Side-chain changes in a minibinder against a Nocardia ESAT-6-like protein

The starting design is a 79-residue minibinder whose two helices, joined by a loop, lie along the helices of its target, an ESAT-6-like protein from Nocardia. However plausible they seem, all structures and binding effects here are computed predictions, not measurements.

Target sequence: MGGELRVDPNRLWEASRFVSDQAAAMRAQLKQLDDTIGKRLLAEGWDSKAASAYEGSWTEWKQGADTVIAALDDSSAALITAANGYVAQDVSFHDGIAGSSLDLPEI

Starting design: MSNEEAADALELQIEGVEEITETVRRSINTIPALLREIPFGDSPLGKRLVDNLNGAKNGFIRPSERTVARAEARVAALR

Predicted complex (target, then binder):
């Protein structure tokens, strides 16, 4: 008989915010790097032999970074969905009773 | 641009890649640790989240290291 554990929706909201903030930070870092170094390296007409040789690796790397950002966004959305599920269950049960979410949520 | 200028630009790009890679490493190591501390982390959804994050990390970190190694080789060839 486990099942006395409660999930505090606020912990899930906080985790979702942390994950979303990490995705946003990575997106900003990636954009800054791409705008200031990646695109400028390729676009400014530097002797692009080095840039061309690196271009495939850079493209592959950016694609991987986008995949990580998408995974973080997906995780944040899943945490929000979980938190909302716990809140809906808690509101349905909690009506008129302060601090009385007593069931272990199932998701 | 000269070879030296191209090598310098690639070194700046390498530094940017390494910074983002370290951010990824810290973030994805931290999130599963947080999920282990709450019951949601033991749920099927929580386990799937951890698996997804670890997969993304593994699919990013090693290719990033290879990309840096390739860029460093290009720098050496330019110099």
């Amino acid at each position: 008989m486990g099942g006395e554990l409660r999930v505090d929706p606020n912990r899930l909201w906080e985790a979702s915010r942390f994950v979303s903030d990490q995705a946003a930070a990575m997106r900003a870092q990636l954009k800054q790097l791409d705008d200031t170094i990646g695109k400028r390296l390729l676009a400014e007409g530097w002797d692009s032999k080095a840039a061309s040789a690196y271009e495939g690796s850079w493209t592959e790397w950016k694609q991987g970074a986008d995949t990580v950002i998408a995974a973080l966004d997906d995780s944040s959305a899943a945490l929000i969905t979980a938190a909302n599920g716990y809140v809906a269950q808690d509101v349905s049960f909690h009506d008129g009773i302060a601090g009385s979410s007593l069931d272990l949520p199932e998701i | 641009m000269s070879n030296e200028e191209a090598a310098d630009a690639l070194e700046l790009q390498i530094e940017g890649v390494e910074e983002i890679t370290e951010t990824v490493r810290r973030s994805i190591n931290t999130i599963p640790a947080l999920l282990r501390e709450i019951p949601f982390g033991d749920s099927p959804l929580g386990k799937r989240l951890v698996d997804n994050l670890n997969g993304a990390k593994n699919g990013f970190i090693r290719p990033s290291e290879r990309t840096v190694a390739r860029a460093e080789a290009r720098v050496a060839a330019l110099r």

The binder's first helix runs from target Leu41 and Tyr54 to Phe18, its connecting loop meets target Arg11 and Leu12, and its second helix returns past target Leu79, Val68 and Trp61. Each step is compared with the reference, the best design so far, which at first is the starting design. All mutations are in the binder.

1. Problem: Leu49, in the second helix, rests against target Ser75, Ala78 and Leu79. How does p.Leu49Asn fare? Solution: It ranks about the same and is not kept. Asn49 hydrogen-bonds to Ser75 but leaves the other two residues, so the polar bond may offset the lost hydrophobic contact.

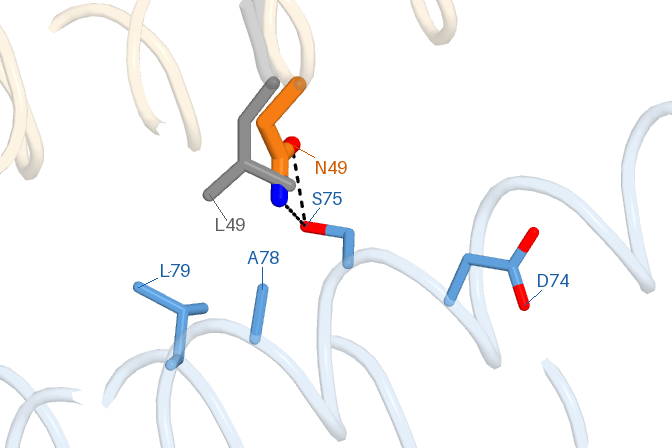
The site of p.Leu49Asn, with the old side chain gray, the new one orange, and target Ser75, Ala78 and Leu79 blue. Each close-up shows one of several predicted models, with close polar atoms joined by dashes; a bond that most other predictions lack is treated as absent in the text.

2. Problem: In the first helix, Gln13 touches target Ile37, Tyr54 and Trp58, while Ile31 touches Phe18 and Val19. What follows from p.Gln13Met with p.Ile31Trp? Solution: The rank hardly moves, and the reference stays. Met13 retains only Trp58, whereas Trp31 adds target Ser75 and Leu79. Loss and gain may cancel.

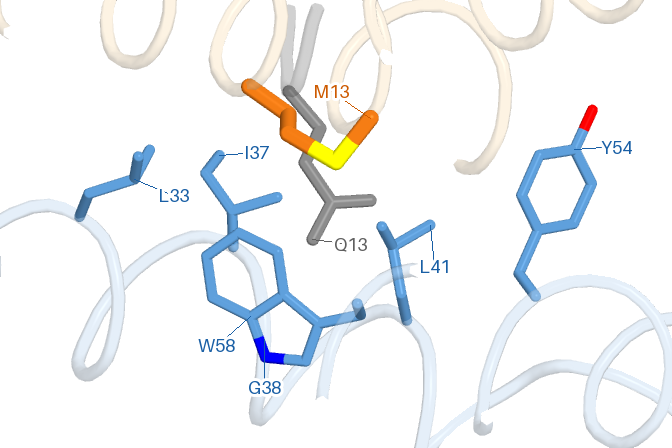
The p.Gln13Met site, with target Ile37, Tyr54 and Trp58.

3. Problem: Phe60, in the second helix, nestles against target Trp61, Gly64, Ala65 and Val68. What does p.Phe60Trp do? Solution: The design ranks lower and is set aside. Its placement is uncertain, so new contacts cannot be read. The shallow patch formed by glycine and alanine may fit a phenyl ring better than a larger indole.

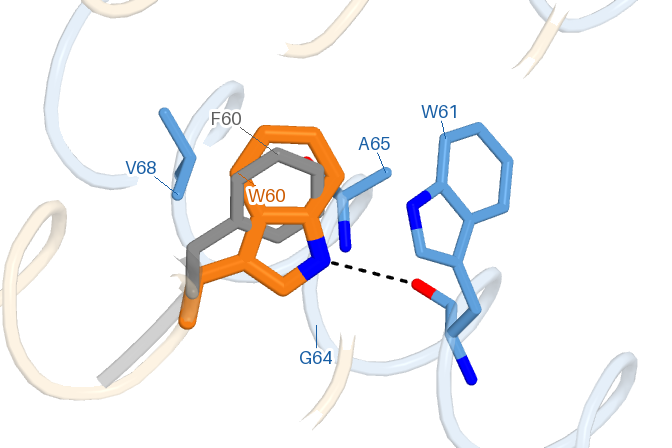
The p.Phe60Trp site, with target Trp61, Gly64, Ala65 and Val68.

4. Problem: Ile28, in the first helix, grazes target Val68, which binder Phe60 also contacts. What happens when p.Ile28Leu accompanies p.Phe60Trp? Solution: The pair ranks far lower and is dropped. Again there is no reliable model of the complex. Leucine evidently fails to rescue the tryptophan and may add to a poor fit near Val68.

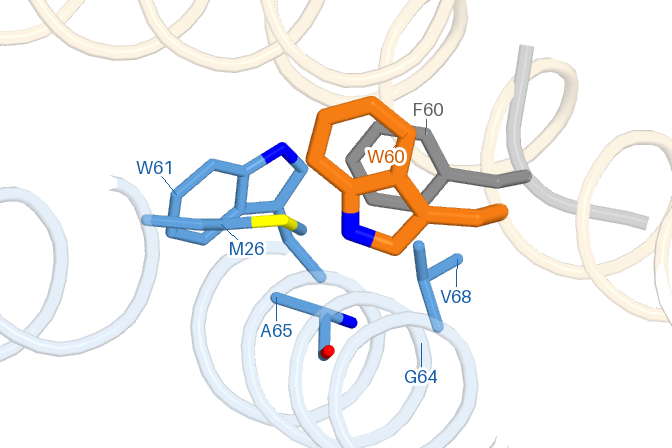
The p.Phe60Trp site, with target Met26, Trp61 and Val68.

5. Problem: Ser64, in the second helix, hydrogen-bonds to target Trp61. Where does p.Ser64Ile rank? Solution: Lower, so serine stays. The binder cannot be placed with confidence, but isoleucine has no hydroxyl, and its branched bulk could crowd the tryptophan.

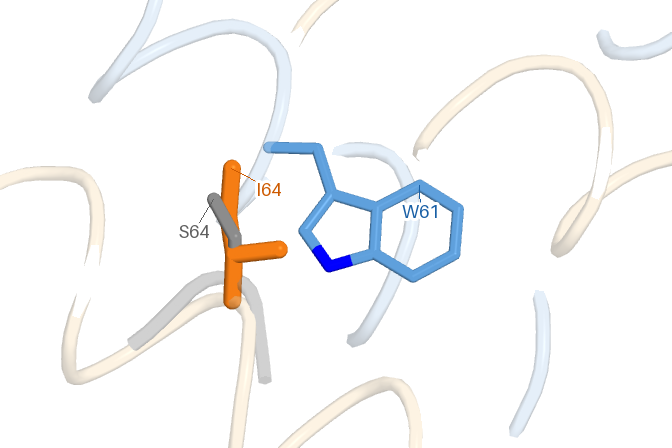
The p.Ser64Ile site beside target Trp61.

6. Problem: Phe40, in the connecting loop, lies against target Leu12, Leu79 and Ala82. What is the effect of p.Phe40Arg? Solution: The variant ranks roughly level and is not adopted. Arg40 finds no lasting partner, as might be expected of a charge near a hydrophobic patch. The binder shifts, and new contacts, including its Glu19 with target Gln29 and its Ile20 with target Met26, may compensate.

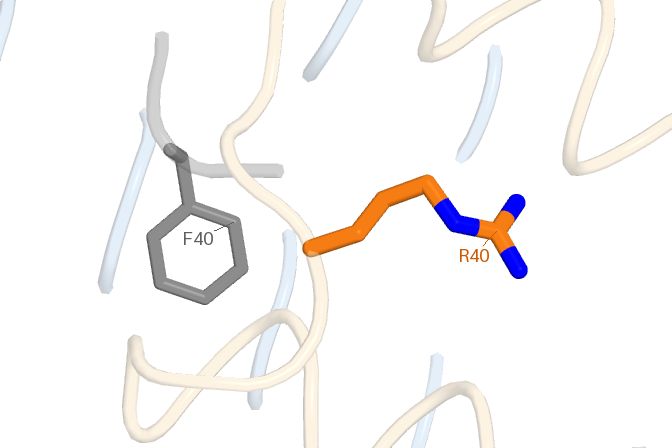
The p.Phe40Arg site, with the old binder superimposed on the new pose.

7. Problem: Neither Asn3, early in the first helix, nor Leu78, late in the second, consistently touches the target. How do p.Asn3Asp and p.Leu78Tyr fare together? Solution: They leave the rank essentially unchanged and are not kept. Asp3 stays free and Tyr78 only brushes target Ala50, probably burying too little surface to matter.

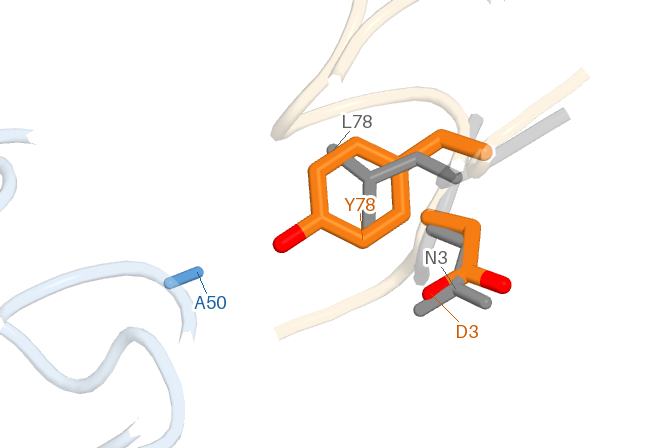
The p.Leu78Tyr and p.Asn3Asp sites with target Ala50, the old binder overlaid on the new pose.

8. Problem: Leu34, in the first helix, contacts target Phe18, and Ser64 bonds to target Trp61. What comes of p.Leu34Met with p.Ser64Ala? Solution: The ranking is similar, and the reference stands. Met34 touches target Ala15 as well as Phe18, while Ala64 scarcely reaches Trp61. The hydrogen bond may be dispensable if residue 64 stays small, although Met34 could be masking a cost.

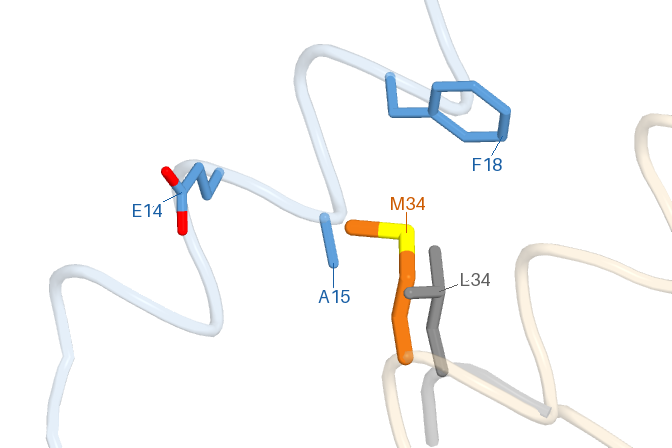
The p.Leu34Met site, with target Glu14, Ala15 and Phe18.

9. Problem: Pro63 sits within the second helix without a stable target contact. What does p.Pro63Leu do? Solution: It ranks far higher and becomes the reference. Leu63 lies against target Glu60 and Trp61, and binder Leu53 gains contact with target Ala71. The likely benefit is twofold: leucine covers more of the target, and it supplies the backbone NH that proline lacks for helical hydrogen bonding.

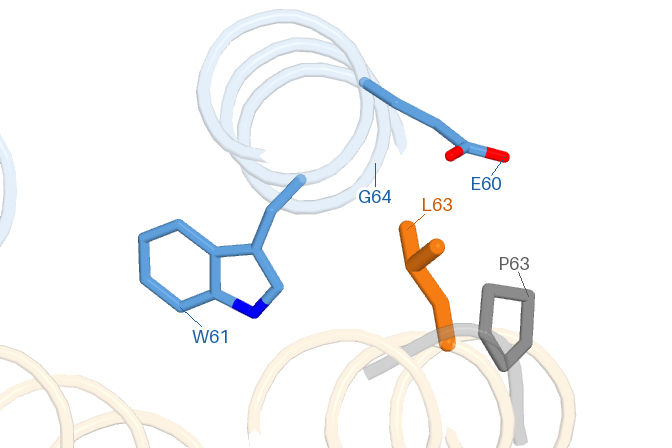
The p.Pro63Leu site, with target Glu60, Trp61 and Gly64.

10. Problem: With Leu63 beside it, Ser64 still hydrogen-bonds to target Trp61. How does p.Ser64Met compare? Solution: This variant ranks lower and is discarded. Met64 loses the bond and only skims the ring. Taken with isoleucine and alanine, this suggests that the position suits small side chains.

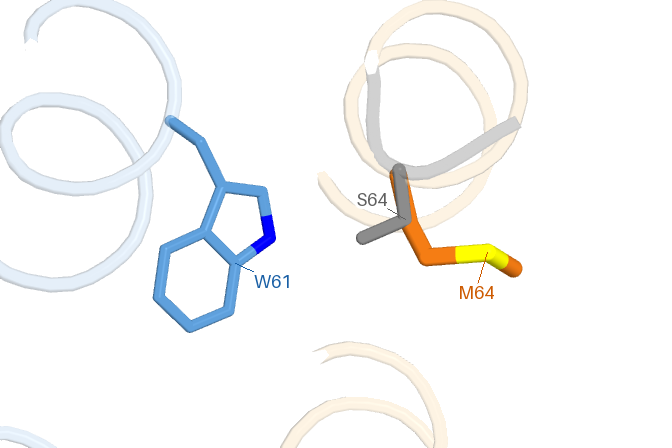
The p.Ser64Met site beside target Trp61.

11. Problem: Ala9, in the first helix, touches target Leu41. What follows from p.Ala9Gln? Solution: There is no appreciable change in rank, so alanine stays. Gln9 meets the same leucine, and its extra length and amide appear to add little.

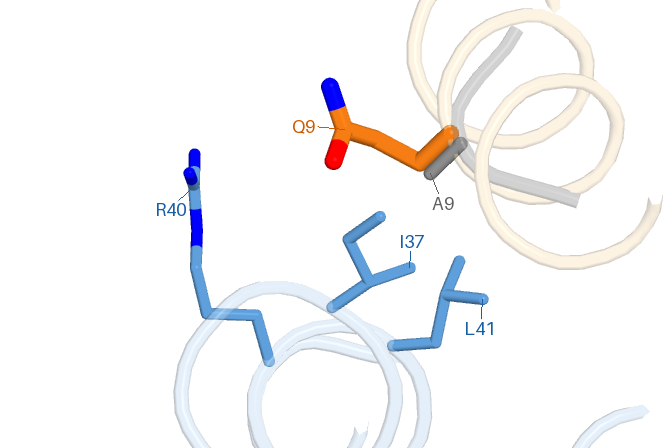
The p.Ala9Gln site, with target Ile37, Arg40 and Leu41.

12. Problem: Ser27, in the first helix, touches and hydrogen-bonds to target Gln22. Where does p.Ser27His rank? Solution: About level with the reference, which is retained. His27 keeps the contact without the bond. Binder Thr23 loses its links to target Met26 and Gln29, but binder Ile28 and Phe60 reach target Leu72 and Met26 respectively, perhaps evening the balance.

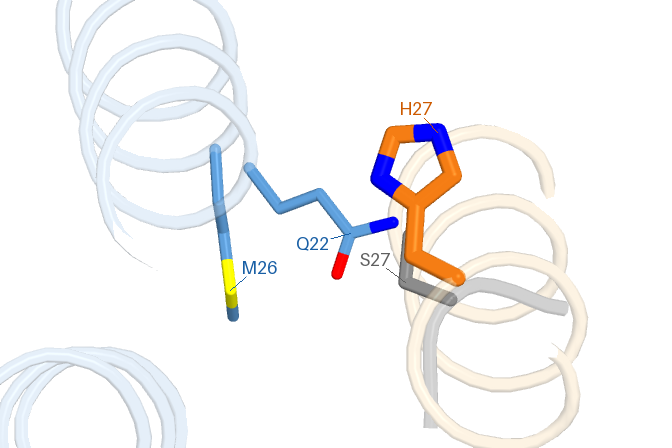
The p.Ser27His site, with target Gln22 and Met26.

13. Problem: In the reference's second helix, Ala71 has no persistent target contact, and Arg74 leans on target Trp46 and Ala50. What do p.Ala71Phe and p.Arg74Ile do together? Solution: The design ranks higher, and both mutations enter the reference. Phe71 contacts target Tyr54, Ser57 and Trp58, while Ile74 meets Trp46, Ala53 and Tyr54. Binder Met1 and Asn3 also gain hydrogen bonds to the target backbone at Gly45 and Asp47. Hydrophobic cover probably suits this aromatic patch, though neither mutation can be credited alone.

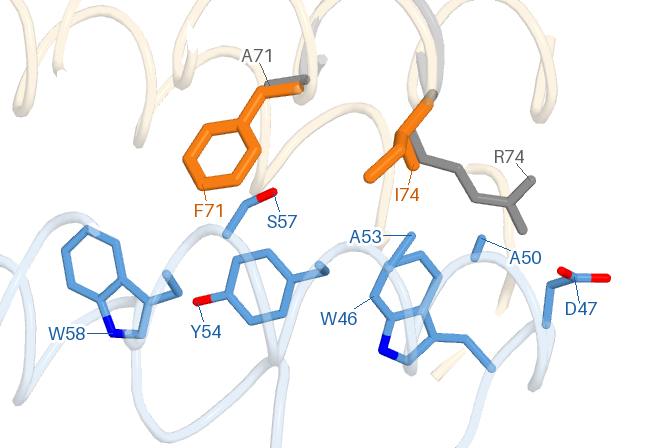
The p.Arg74Ile and p.Ala71Phe sites, with target Trp46, Ala53, Tyr54, Ser57 and Trp58.

14. Problem: Along the second helix, Leu49 touches target Ser75 and Leu79, and Thr67 touches target Trp61. How does p.Leu49Gln with p.Thr67Tyr fare? Solution: The combination ranks lower and is not carried forward. Gln49 contacts only target Ala78, while Tyr67 spreads over Ser57, Trp58 and Trp61. Lost packing at 49 or crowding at 67 could be responsible. Since asparagine is tolerated at 49, polarity alone is an unlikely explanation.

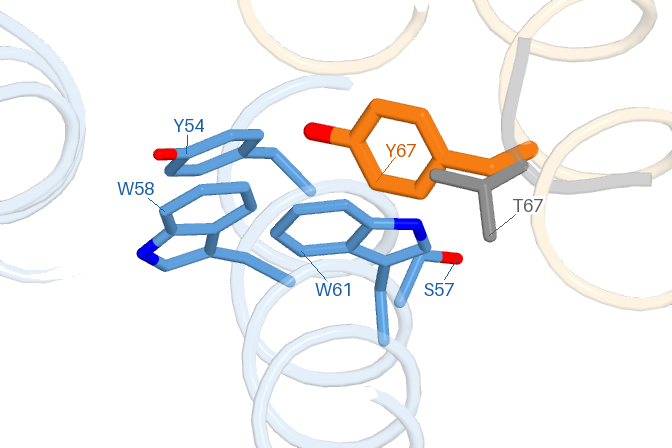
The p.Thr67Tyr site, with target Ser57, Trp58 and Trp61.

15. Problem: Val17, in the first helix, rests on target Trp61, and Leu49 on target Ser75 and Leu79. What results from p.Val17Met with p.Leu49Ile? Solution: The rank is much the same, and neither is kept. Met17 adds target Trp58, while Ile49 gives up Ser75. Both positions remain hydrophobic, and the small differences may offset each other.

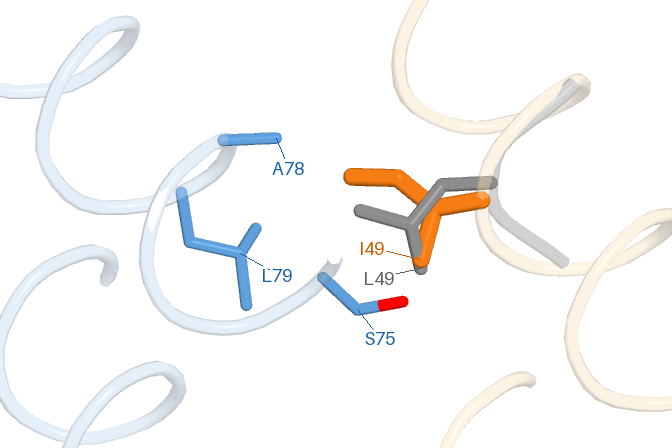
The p.Leu49Ile site, with target Ser75, Ala78 and Leu79.

16. Problem: Ala9 still presents its methyl group to target Leu41. What does p.Ala9Met do? Solution: It ranks about equal, leaving the reference in place. Met9 reaches target Ile37 and Arg40 as well as Leu41, and the contacts do not explain why this brings no gain.

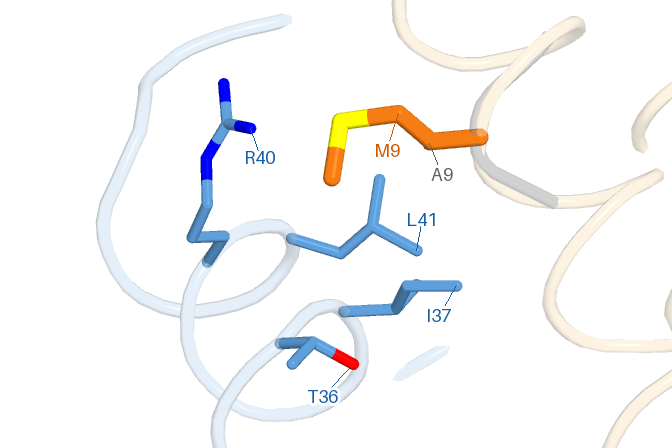
The p.Ala9Met site, with target Ile37, Arg40 and Leu41.

The best design overall is that of step 13, carrying p.Pro63Leu, p.Ala71Phe and p.Arg74Ile. It ranks far higher than the start, and its interface is predicted with confidence.

Final design: MSNEEAADALELQIEGVEEITETVRRSINTIPALLREIPFGDSPLGKRLVDNLNGAKNGFIRLSERTVARFEAIVAALR

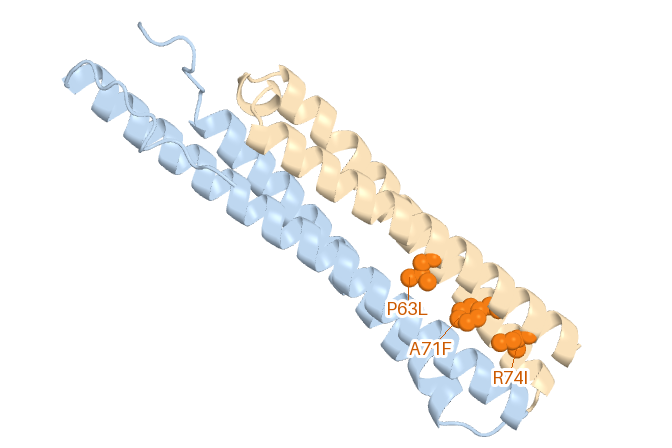
The final complex, with the target pale blue, the binder pale orange, and side chains that differ from the start as orange spheres.

The predictions favor a binder that covers the target's aromatic residues with well-fitted, mostly hydrophobic side chains. Around target Trp61, this means binder Phe60, leucine in place of proline at 63, and a small residue such as serine at 64, supported by Val17, Ile20 and Thr67. Over target Trp46, Tyr54 and Trp58, it means an aromatic ring at binder position 71 paired with a branched hydrophobic side chain at 74. Binder Glu37 and Arg70 form modelled salt bridges with target Arg11 and Glu60, although their value is untested.

Binder positions 9, 27, 40 and 49 each accept a quite different side chain with little predicted effect. The predictions disfavor tryptophan at 60, isoleucine or methionine at 64, and Gln49 combined with Tyr67, which suggests that near target Trp61 a side chain's fit matters more than its reach.